Client: An asparagine sits just before a proline in a loop of my target, a DUF2577 domain-containing protein from Clostridium. I have an antibody Fv modelled against that site.

The target sequence is: MSKLNELIKREALSAVANSKPVNVLYGEVIQINPLIIRINQQKDYSEEFLVLTRNVTDYDVYIKKDNGEKEKHTIYNSLEKGEIVILLRVQGGQEFIVWDRRG

The starting Fv is: VH: EVQLVESGGGLVQPGGSLRLSCAASGYTFSSNSIHWVRQAPGKGLEWVGMILSLTRQTRFNPNFKDRFTISADTSKNTAYLQMNSLRAEDTAVYYCATPGDRSGSLAYWGQGTLVTVSS VL: DIQMTQSPSSLSASVGDRVTITCKSSQSLISSNNKRNILAWYQQKPGKAPKLLIYWADKLESGVPSRFSGSGSGTDFTLTISSLQPEDFATYYCQQNVKLPYTFGQGTKVEIK

Modelled complex:
Amino acid sequence: MSKLNELIKREALSAVANSKPVNVLYGEVIQINPLIIRINQQKDYSEEFLVLTRNVTDYDVYIKKDNGEKEKHTIYNSLEKGEIVILLRVQGGQEFIVWDRRG
Amino acid sequence: EVQLVESGGGLVQPGGSLRLSCAASGYTFSSNSIHWVRQAPGKGLEWVGMILSLTRQTRFNPNFKDRFTISADTSKNTAYLQMNSLRAEDTAVYYCATPGDRSGSLAYWGQGTLVTVSS
Amino acid sequence: DIQMTQSPSSLSASVGDRVTITCKSSQSLISSNNKRNILAWYQQKPGKAPKLLIYWADKLESGVPSRFSGSGSGTDFTLTISSLQPEDFATYYCQQNVKLPYTFGQGTKVEIK
Repeated sequence: MSKLNELIKREALSAVANSKPVNVLYGEVIQINPLIIRINQQKDYSEEFLVLTRNVTDYDVYIKKDNGEKEKHTIYNSLEKGEIVILLRVQGGQEFIVWDRRG
Repeated sequence: EVQLVESGGGLVQPGGSLRLSCAASGYTFSSNSIHWVRQAPGKGLEWVGMILSLTRQTRFNPNFKDRFTISADTSKNTAYLQMNSLRAEDTAVYYCATPGDRSGSLAYWGQGTLVTVSS
Repeated sequence: DIQMTQSPSSLSASVGDRVTITCKSSQSLISSNNKRNILAWYQQKPGKAPKLLIYWADKLESGVPSRFSGSGSGTDFTLTISSLQPEDFATYYCQQNVKLPYTFGQGTKVEIK
């Protein structure tokens, strides 16, 4: 394989990697106030890089009673230290969606 | 039991440098953060910054960003605060602290070490 | 940065008094994660490190006497000591950790009358 062909391949792979494509990653919650998540034991991301789904928060639901009235209930599903979460890296690497915890 | 012990405080001239140490025991150093908080004599508490011990990433109060650095040596369970270009207003007791498991609130504190910046 | 303002700056009280200290933040301290108010109260005696009393605005830290209580939501918070004891004469600080940097109130000194 010529040196030119190897250089082209190397530059192409580098260009793809530098675009920070969408990927699925795992992280560990190391702190919750403020939220900090560790990826690959190498990098810690603070809240400015994190977007939570409802699945990893405390959220309200309204349950309709037999008389037609709606009653508010809270689902306590917020993250705790030590939990492993599934992360979606947004294209460009500026945001991570904290999609759910690993089941 | 979590214990934190600061050391390295003392008298230093303006423009000088000083490195403080925070020796930690009784917990897993690599899965925690170490925070530095200072208190000038007769004044309130001021958060300086933190280090995430495993990755050695830091977060700083913007007031200290260019003069202070925080580092850690996980083999010694020790965090460091390097203070450069010291000024008289940096005279304070410097505490290290670490959060508890639940809230991120600073549940464990050292006894503090005094830094005096004076001619 | 979230500014934290305490009042009063100092107060004088007698043993047995009910003491109330307020803390206001420049922004809401409600966490998007768990909907709790991310506010702590600390007690500090002269020459000593601060001691955590209250976290999440109203949760008592382990080992803290039940005469201490916290309340409030959003931007307005209160620390109450229901019956002041001799060991409670100290300076009290509120602190937020909903966002970095951590910020503290300026402190409230509780003195013996």

Consultant: That asparagine is target N33, and VL W56, N97 and Y102 all hydrogen-bond to it. Nearby, CDR-H2 lies against target R38 to S46, and CDR-L1 reaches target D58. Numbering runs sequentially along each chain, and binder residues carry VH or VL. Every structure and binding outcome here comes from computation, not measurement.

Client: What does VH S103N/VL N33T do?

Consultant: It is predicted to bind more weakly than the start. VH N103 gains packing on target I32. However, VL T33 keeps only its contact with target L52, losing the asparagine's contact with S78 and hydrogen bonds to the D58 and L79 backbones. Those losses may outweigh the gain, though neither swap is isolated.

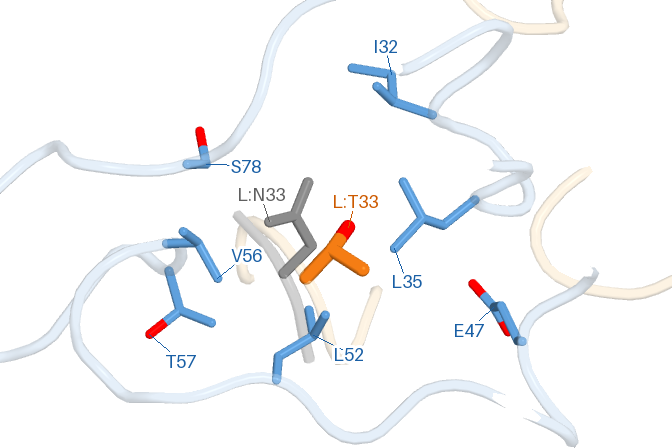
VL N33T near target L52, T57 and S78, with the old side chain gray, the new one orange and target residues blue. Dashes in these pictures mark polar contacts in a single prediction; the text goes by what most predictions agree on, which may be fewer bonds.

Client: And VL K35H/Y102W?

Consultant: That is expected to reduce affinity sharply, and no reliable binding arrangement emerges. VL K35 originally rests against target D58, while VL Y102 bonds to the target N33 backbone. Histidine is shorter than lysine and tryptophan lacks tyrosine's hydroxyl, so either could be responsible.

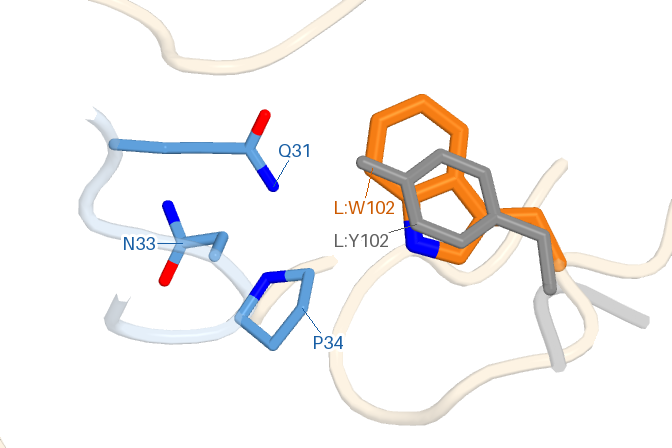
VL Y102W with target Q31, N33 and P34.

Client: What about VL N34Y?

Consultant: It is predicted to be harmful. The asparagine only grazes the target, whereas tyrosine hydrogen-bonds to target E47 and packs against E47, L52 and T57. But the Fv binds in a different position, which suggests the ring does not fit the original arrangement.

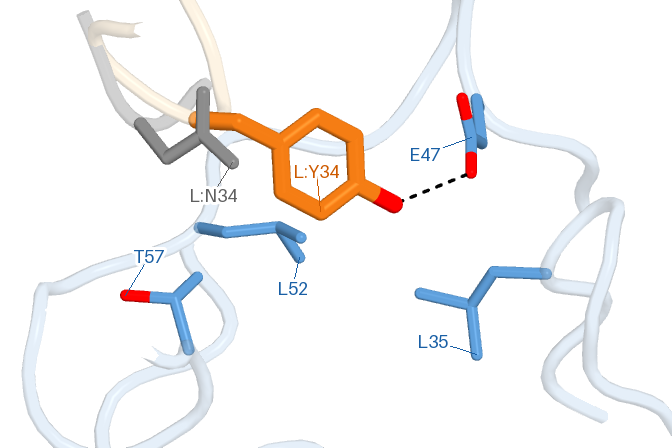
VL N34Y with target E47, L52 and T57, the old binder overlaid on the new pose.

Client: How does VH G104K/VL L100N fare?

Consultant: Much weaker binding is predicted, with no dependable placement of the Fv. VH G104 lies at the edge of target N33, where a lysine may lack room. VL L100 covers target P34, a nonpolar ring that generally suits leucine better than asparagine.

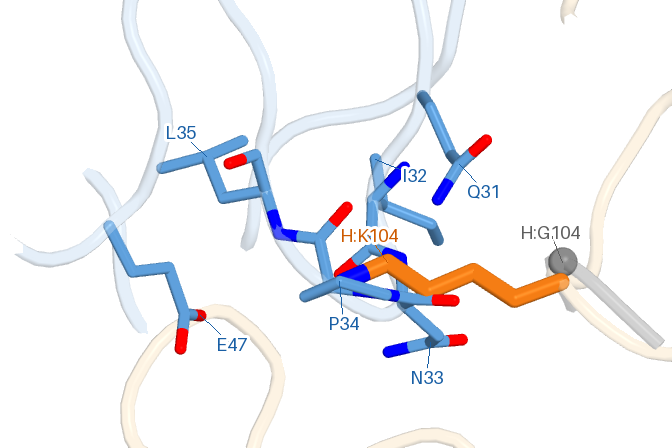
VH G104K near target I32, N33 and P34, the variant overlaid on the earlier pose.

Client: What happens with VH L52V/VL N33S?

Consultant: This variant is predicted to bind more tightly and becomes the current lead. VH V52 stays against target D44 and trades I36 for I30. VL S33 sheds the asparagine's other contacts but keeps the backbone bond to target D58, which the earlier threonine lost.

Around them, VH M50 now packs on target I36, VH H35 and VL Y102 bond to target Q31, and VH R59 forms a salt bridge with target D44, although the VH S30 bond to target R38 goes. Smaller side chains may let the Fv settle better, but the credit belongs to the pair.

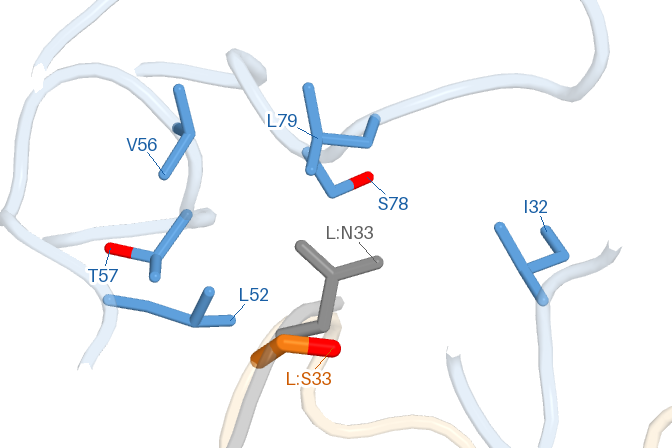
VL N33S with target L52, T57, S78 and L79.

Client: On that lead, what about VH R59I/VL Y102H?

Consultant: A large drop in affinity is expected, and the complex no longer models convincingly. Isoleucine cannot supply the VH R59 salt bridge to target D44 or its hydrogen bond to S46. Histidine may be too short to bond to target Q31 while covering P34, as VL Y102 does.

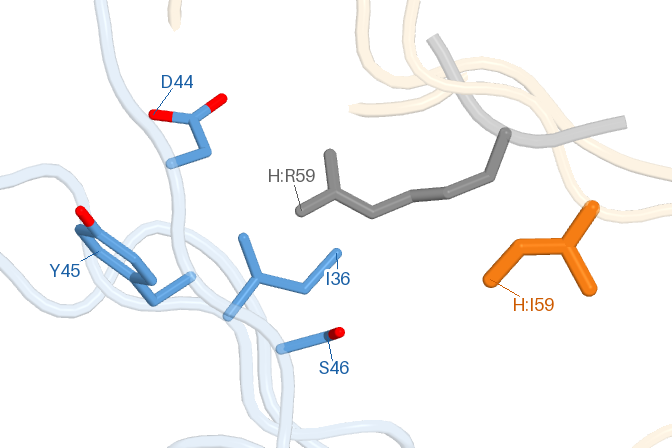
VH R59I with target I36, D44 and S46.

Client: And VH V52R alone?

Consultant: It is predicted to be very harmful, leaving no trustworthy bound structure. The valine nestles against target I30 and D44. An arginine might seem a good partner for that aspartate, but the space probably cannot take a long, charged chain.

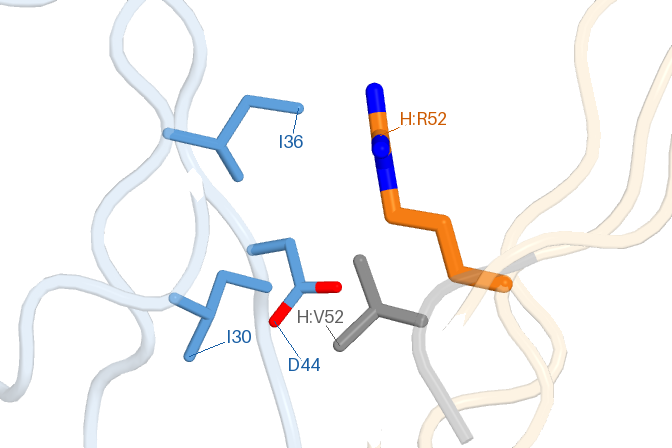
VH V52R with target I30, I36 and D44.

Client: What does VL L100Y/Y102F give?

Consultant: Far weaker predicted binding, with the Fv's position unresolved. Both original residues pack against target P34. Phenylalanine removes the hydroxyl that bonds to target Q31, while tyrosine at VL 100 adds bulk, and I cannot separate those effects.

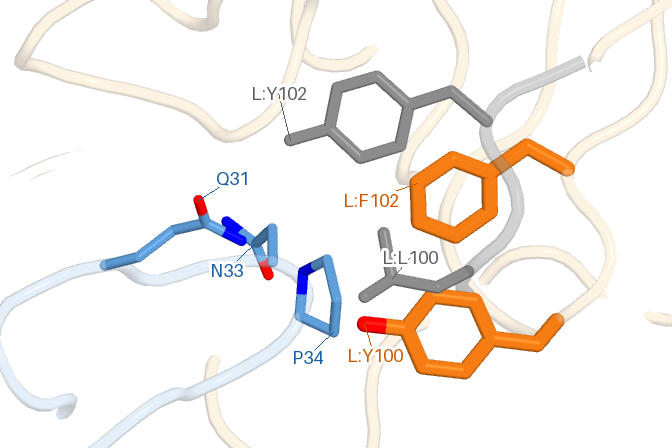
VL L100Y/Y102F with target Q31, N33 and P34.

Client: How about VH R59K/D101S?

Consultant: The pair is expected to reduce affinity greatly, and no credible complex forms. Lysine keeps the charge, but may not span target D44 and S46 as arginine's forked tip does. VH D101 only brushes target K81, yet serine removes a complementary charge there.

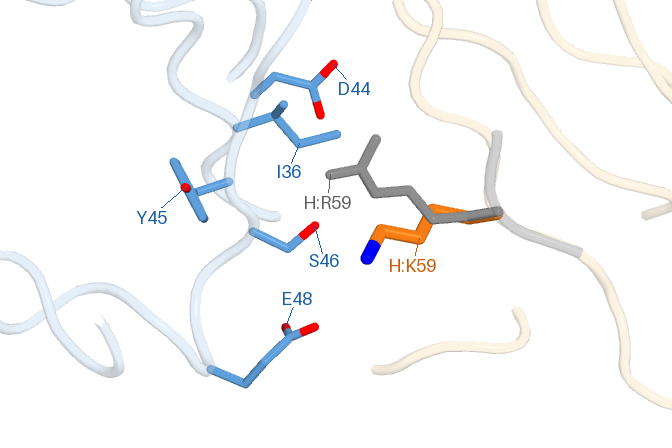
VH R59K with target I36, D44 and S46, the variant overlaid on the earlier pose.

Client: What about VL Y102R by itself?

Consultant: It is predicted to bind much more weakly, without a well-defined pose. Arginine can donate hydrogen bonds, but its flexible, charged chain is probably a poor substitute for a ring that lies on target P34 and holds a hydroxyl toward Q31.

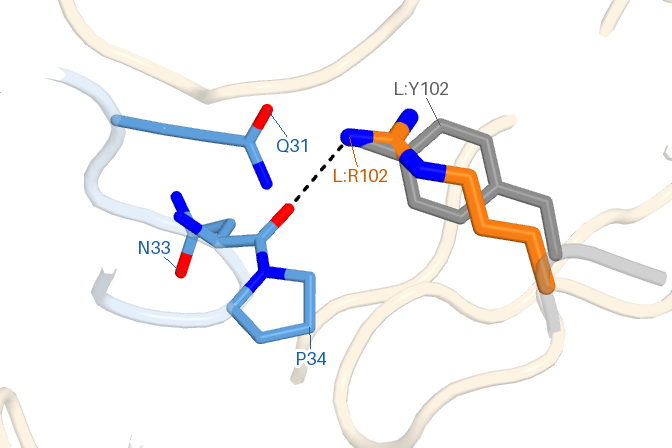
VL Y102R with target Q31, N33 and P34.

Client: And VH S31Y?

Consultant: The swap is predicted to be severely harmful, and the Fv cannot be placed reliably. The serine makes only glancing contact with target E28, I30 and K81, so lost contacts hardly explain this. Crowding by the ring is a possibility.

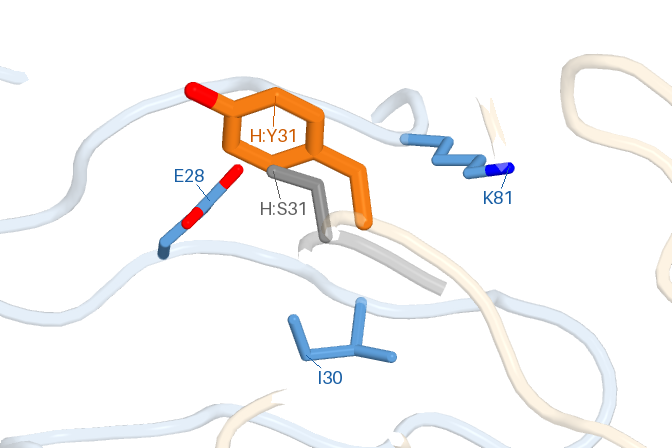
VH S31Y with target E28, I30 and K81, the variant overlaid on the earlier pose.

Client: What does VH S33T do?

Consultant: It is expected to enhance affinity, so it joins VH L52V/VL N33S in the current lead. Threonine keeps serine's hydrogen bond to target Q31 and adds packing against it, and VH P99 now touches Q31 too. VH V52 loses contact with target I30, and VH R59 with target I36. The extra methyl group plausibly snugs the fit around the glutamine without sacrificing the hydroxyl.

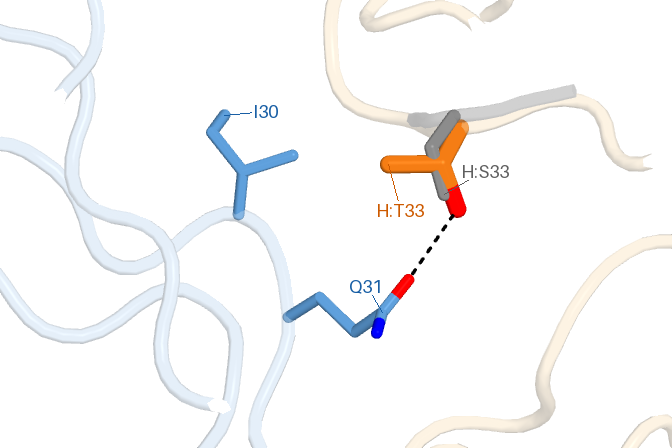
VH S33T with target I30 and Q31.

Client: With that in place, what about VH S31D?

Consultant: It is predicted to be harmless but no real help, so the lead is unchanged. Where serine hardly touches the target, aspartate makes a salt bridge with target R38. It also sits close to negatively charged target E28, and attraction and repulsion may cancel.

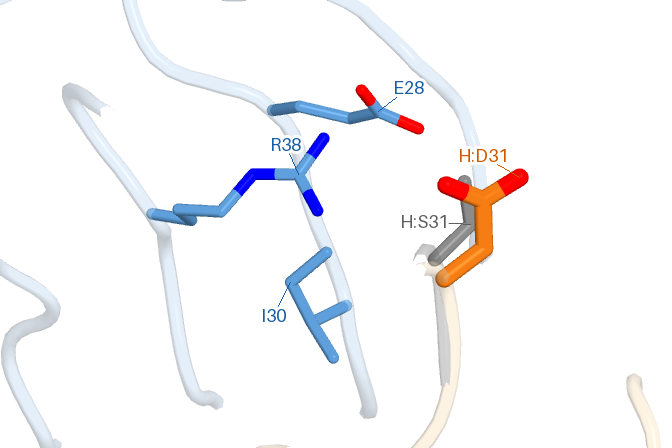
VH S31D with target E28, I30 and R38.

Client: How does VL Y102S compare?

Consultant: Weaker binding is predicted. Serine has a hydroxyl but apparently not the reach, and the contacts with target Q31 and P34 disappear. VL N97 also loses its bond to the target N33 backbone, suggesting that the tyrosine helps hold neighbouring contacts in place.

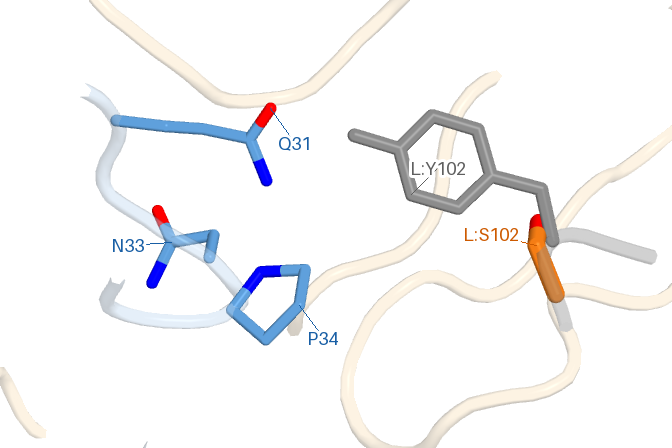
VL Y102S with target Q31, N33 and P34.

Client: And VH L54Y/Q57D?

Consultant: Together they are expected to reduce affinity substantially. VH Y54 packs on target R38 and Q41 just as leucine does. VH D57 keeps the glutamine's bond to the target D44 backbone and gains a salt bridge with K43, but puts negative charge beside D44. The salt bridge from VH R59 to D44 is lost. Disturbed charge pairing is a plausible cause, though the tyrosine may contribute.

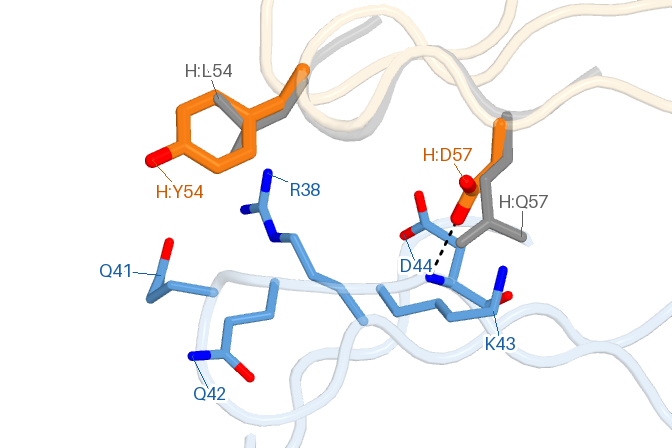
VH L54Y/Q57D with target R38, Q41, K43 and D44.

Client: What about VH S31D/P99F?

Consultant: That variant is predicted to bind more weakly. VH D31 again sits between target R38 and E28. VH F99 extends the proline's packing on target Q31 to N33, but backbone contacts suffer: VH G104 loses its bond to target I32, and VL N97 its bond to target N33. Since VH S31D alone is neutral, the phenylalanine is the likelier cause, perhaps by reshaping CDR-H3.

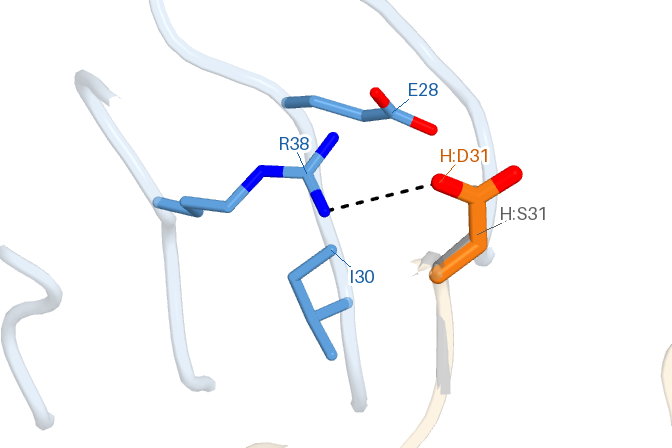
VH S31D with target E28, I30 and R38.

Client: What happens with VH R59P?

Consultant: It is predicted to be strongly harmful. The arginine's links to target D44 and S46 vanish, and proline makes no lasting contact. VH M50, V52 and T55 also lose packing on the target, so proline may distort CDR-H2 as well as removing the charge.

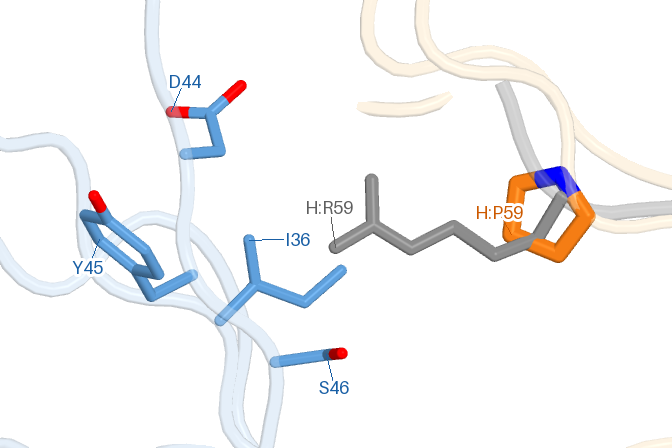
VH R59P with target I36, D44 and S46.

Client: Which design comes out best overall?

Consultant: The one carrying VH S33T/L52V and VL N33S. It is predicted to bind far more tightly than the start, although its modelled interface is only moderately certain.

Its sequence is: VH: EVQLVESGGGLVQPGGSLRLSCAASGYTFSSNTIHWVRQAPGKGLEWVGMIVSLTRQTRFNPNFKDRFTISADTSKNTAYLQMNSLRAEDTAVYYCATPGDRSGSLAYWGQGTLVTVSS VL: DIQMTQSPSSLSASVGDRVTITCKSSQSLISSSNKRNILAWYQQKPGKAPKLLIYWADKLESGVPSRFSGSGSGTDFTLTISSLQPEDFATYYCQQNVKLPYTFGQGTKVEIK

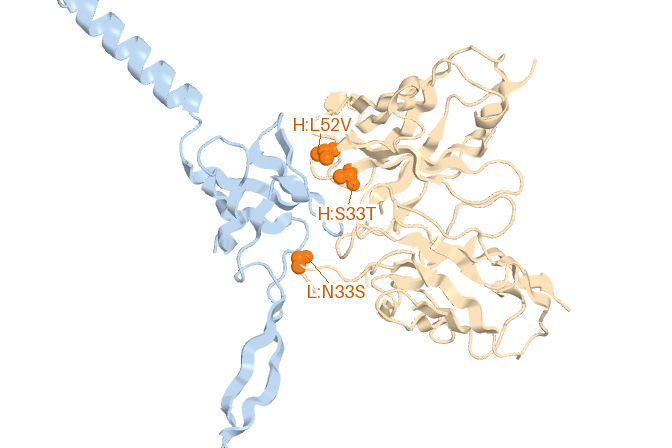
The whole final complex, with the target pale blue, the binder pale orange and side chains that differ from the start as orange spheres.

Client: So what does this target want from a binder?

Consultant: The predictions favor a close fit around target Q31 to P34. Target Q31 takes hydrogen bonds from VH T33, VH H35 and VL Y102, with VH P99 alongside. Target N33 bonds to VL W56 and N97, and target P34 lies against VL L100 and Y102. Tyrosine at VL 102 supplies both ring and hydroxyl, and every variant replacing it falls behind.

Around target D44, they favor arginine at VH 59, a compact nonpolar residue at VH 52, and neutral polar partners at VH 55 and 57. The lead also keeps small residues, VH G104 and VL S33, where backbone meets backbone at target I32 and D58.

They disfavor large replacements at VH 31, VH 52 and VL 34, and probably VH 99. Be wary of adding an acid beside target E28 or D44, even when it gains a salt bridge. The predicted gains here come from small changes in shape that preserve the key hydrogen bonds.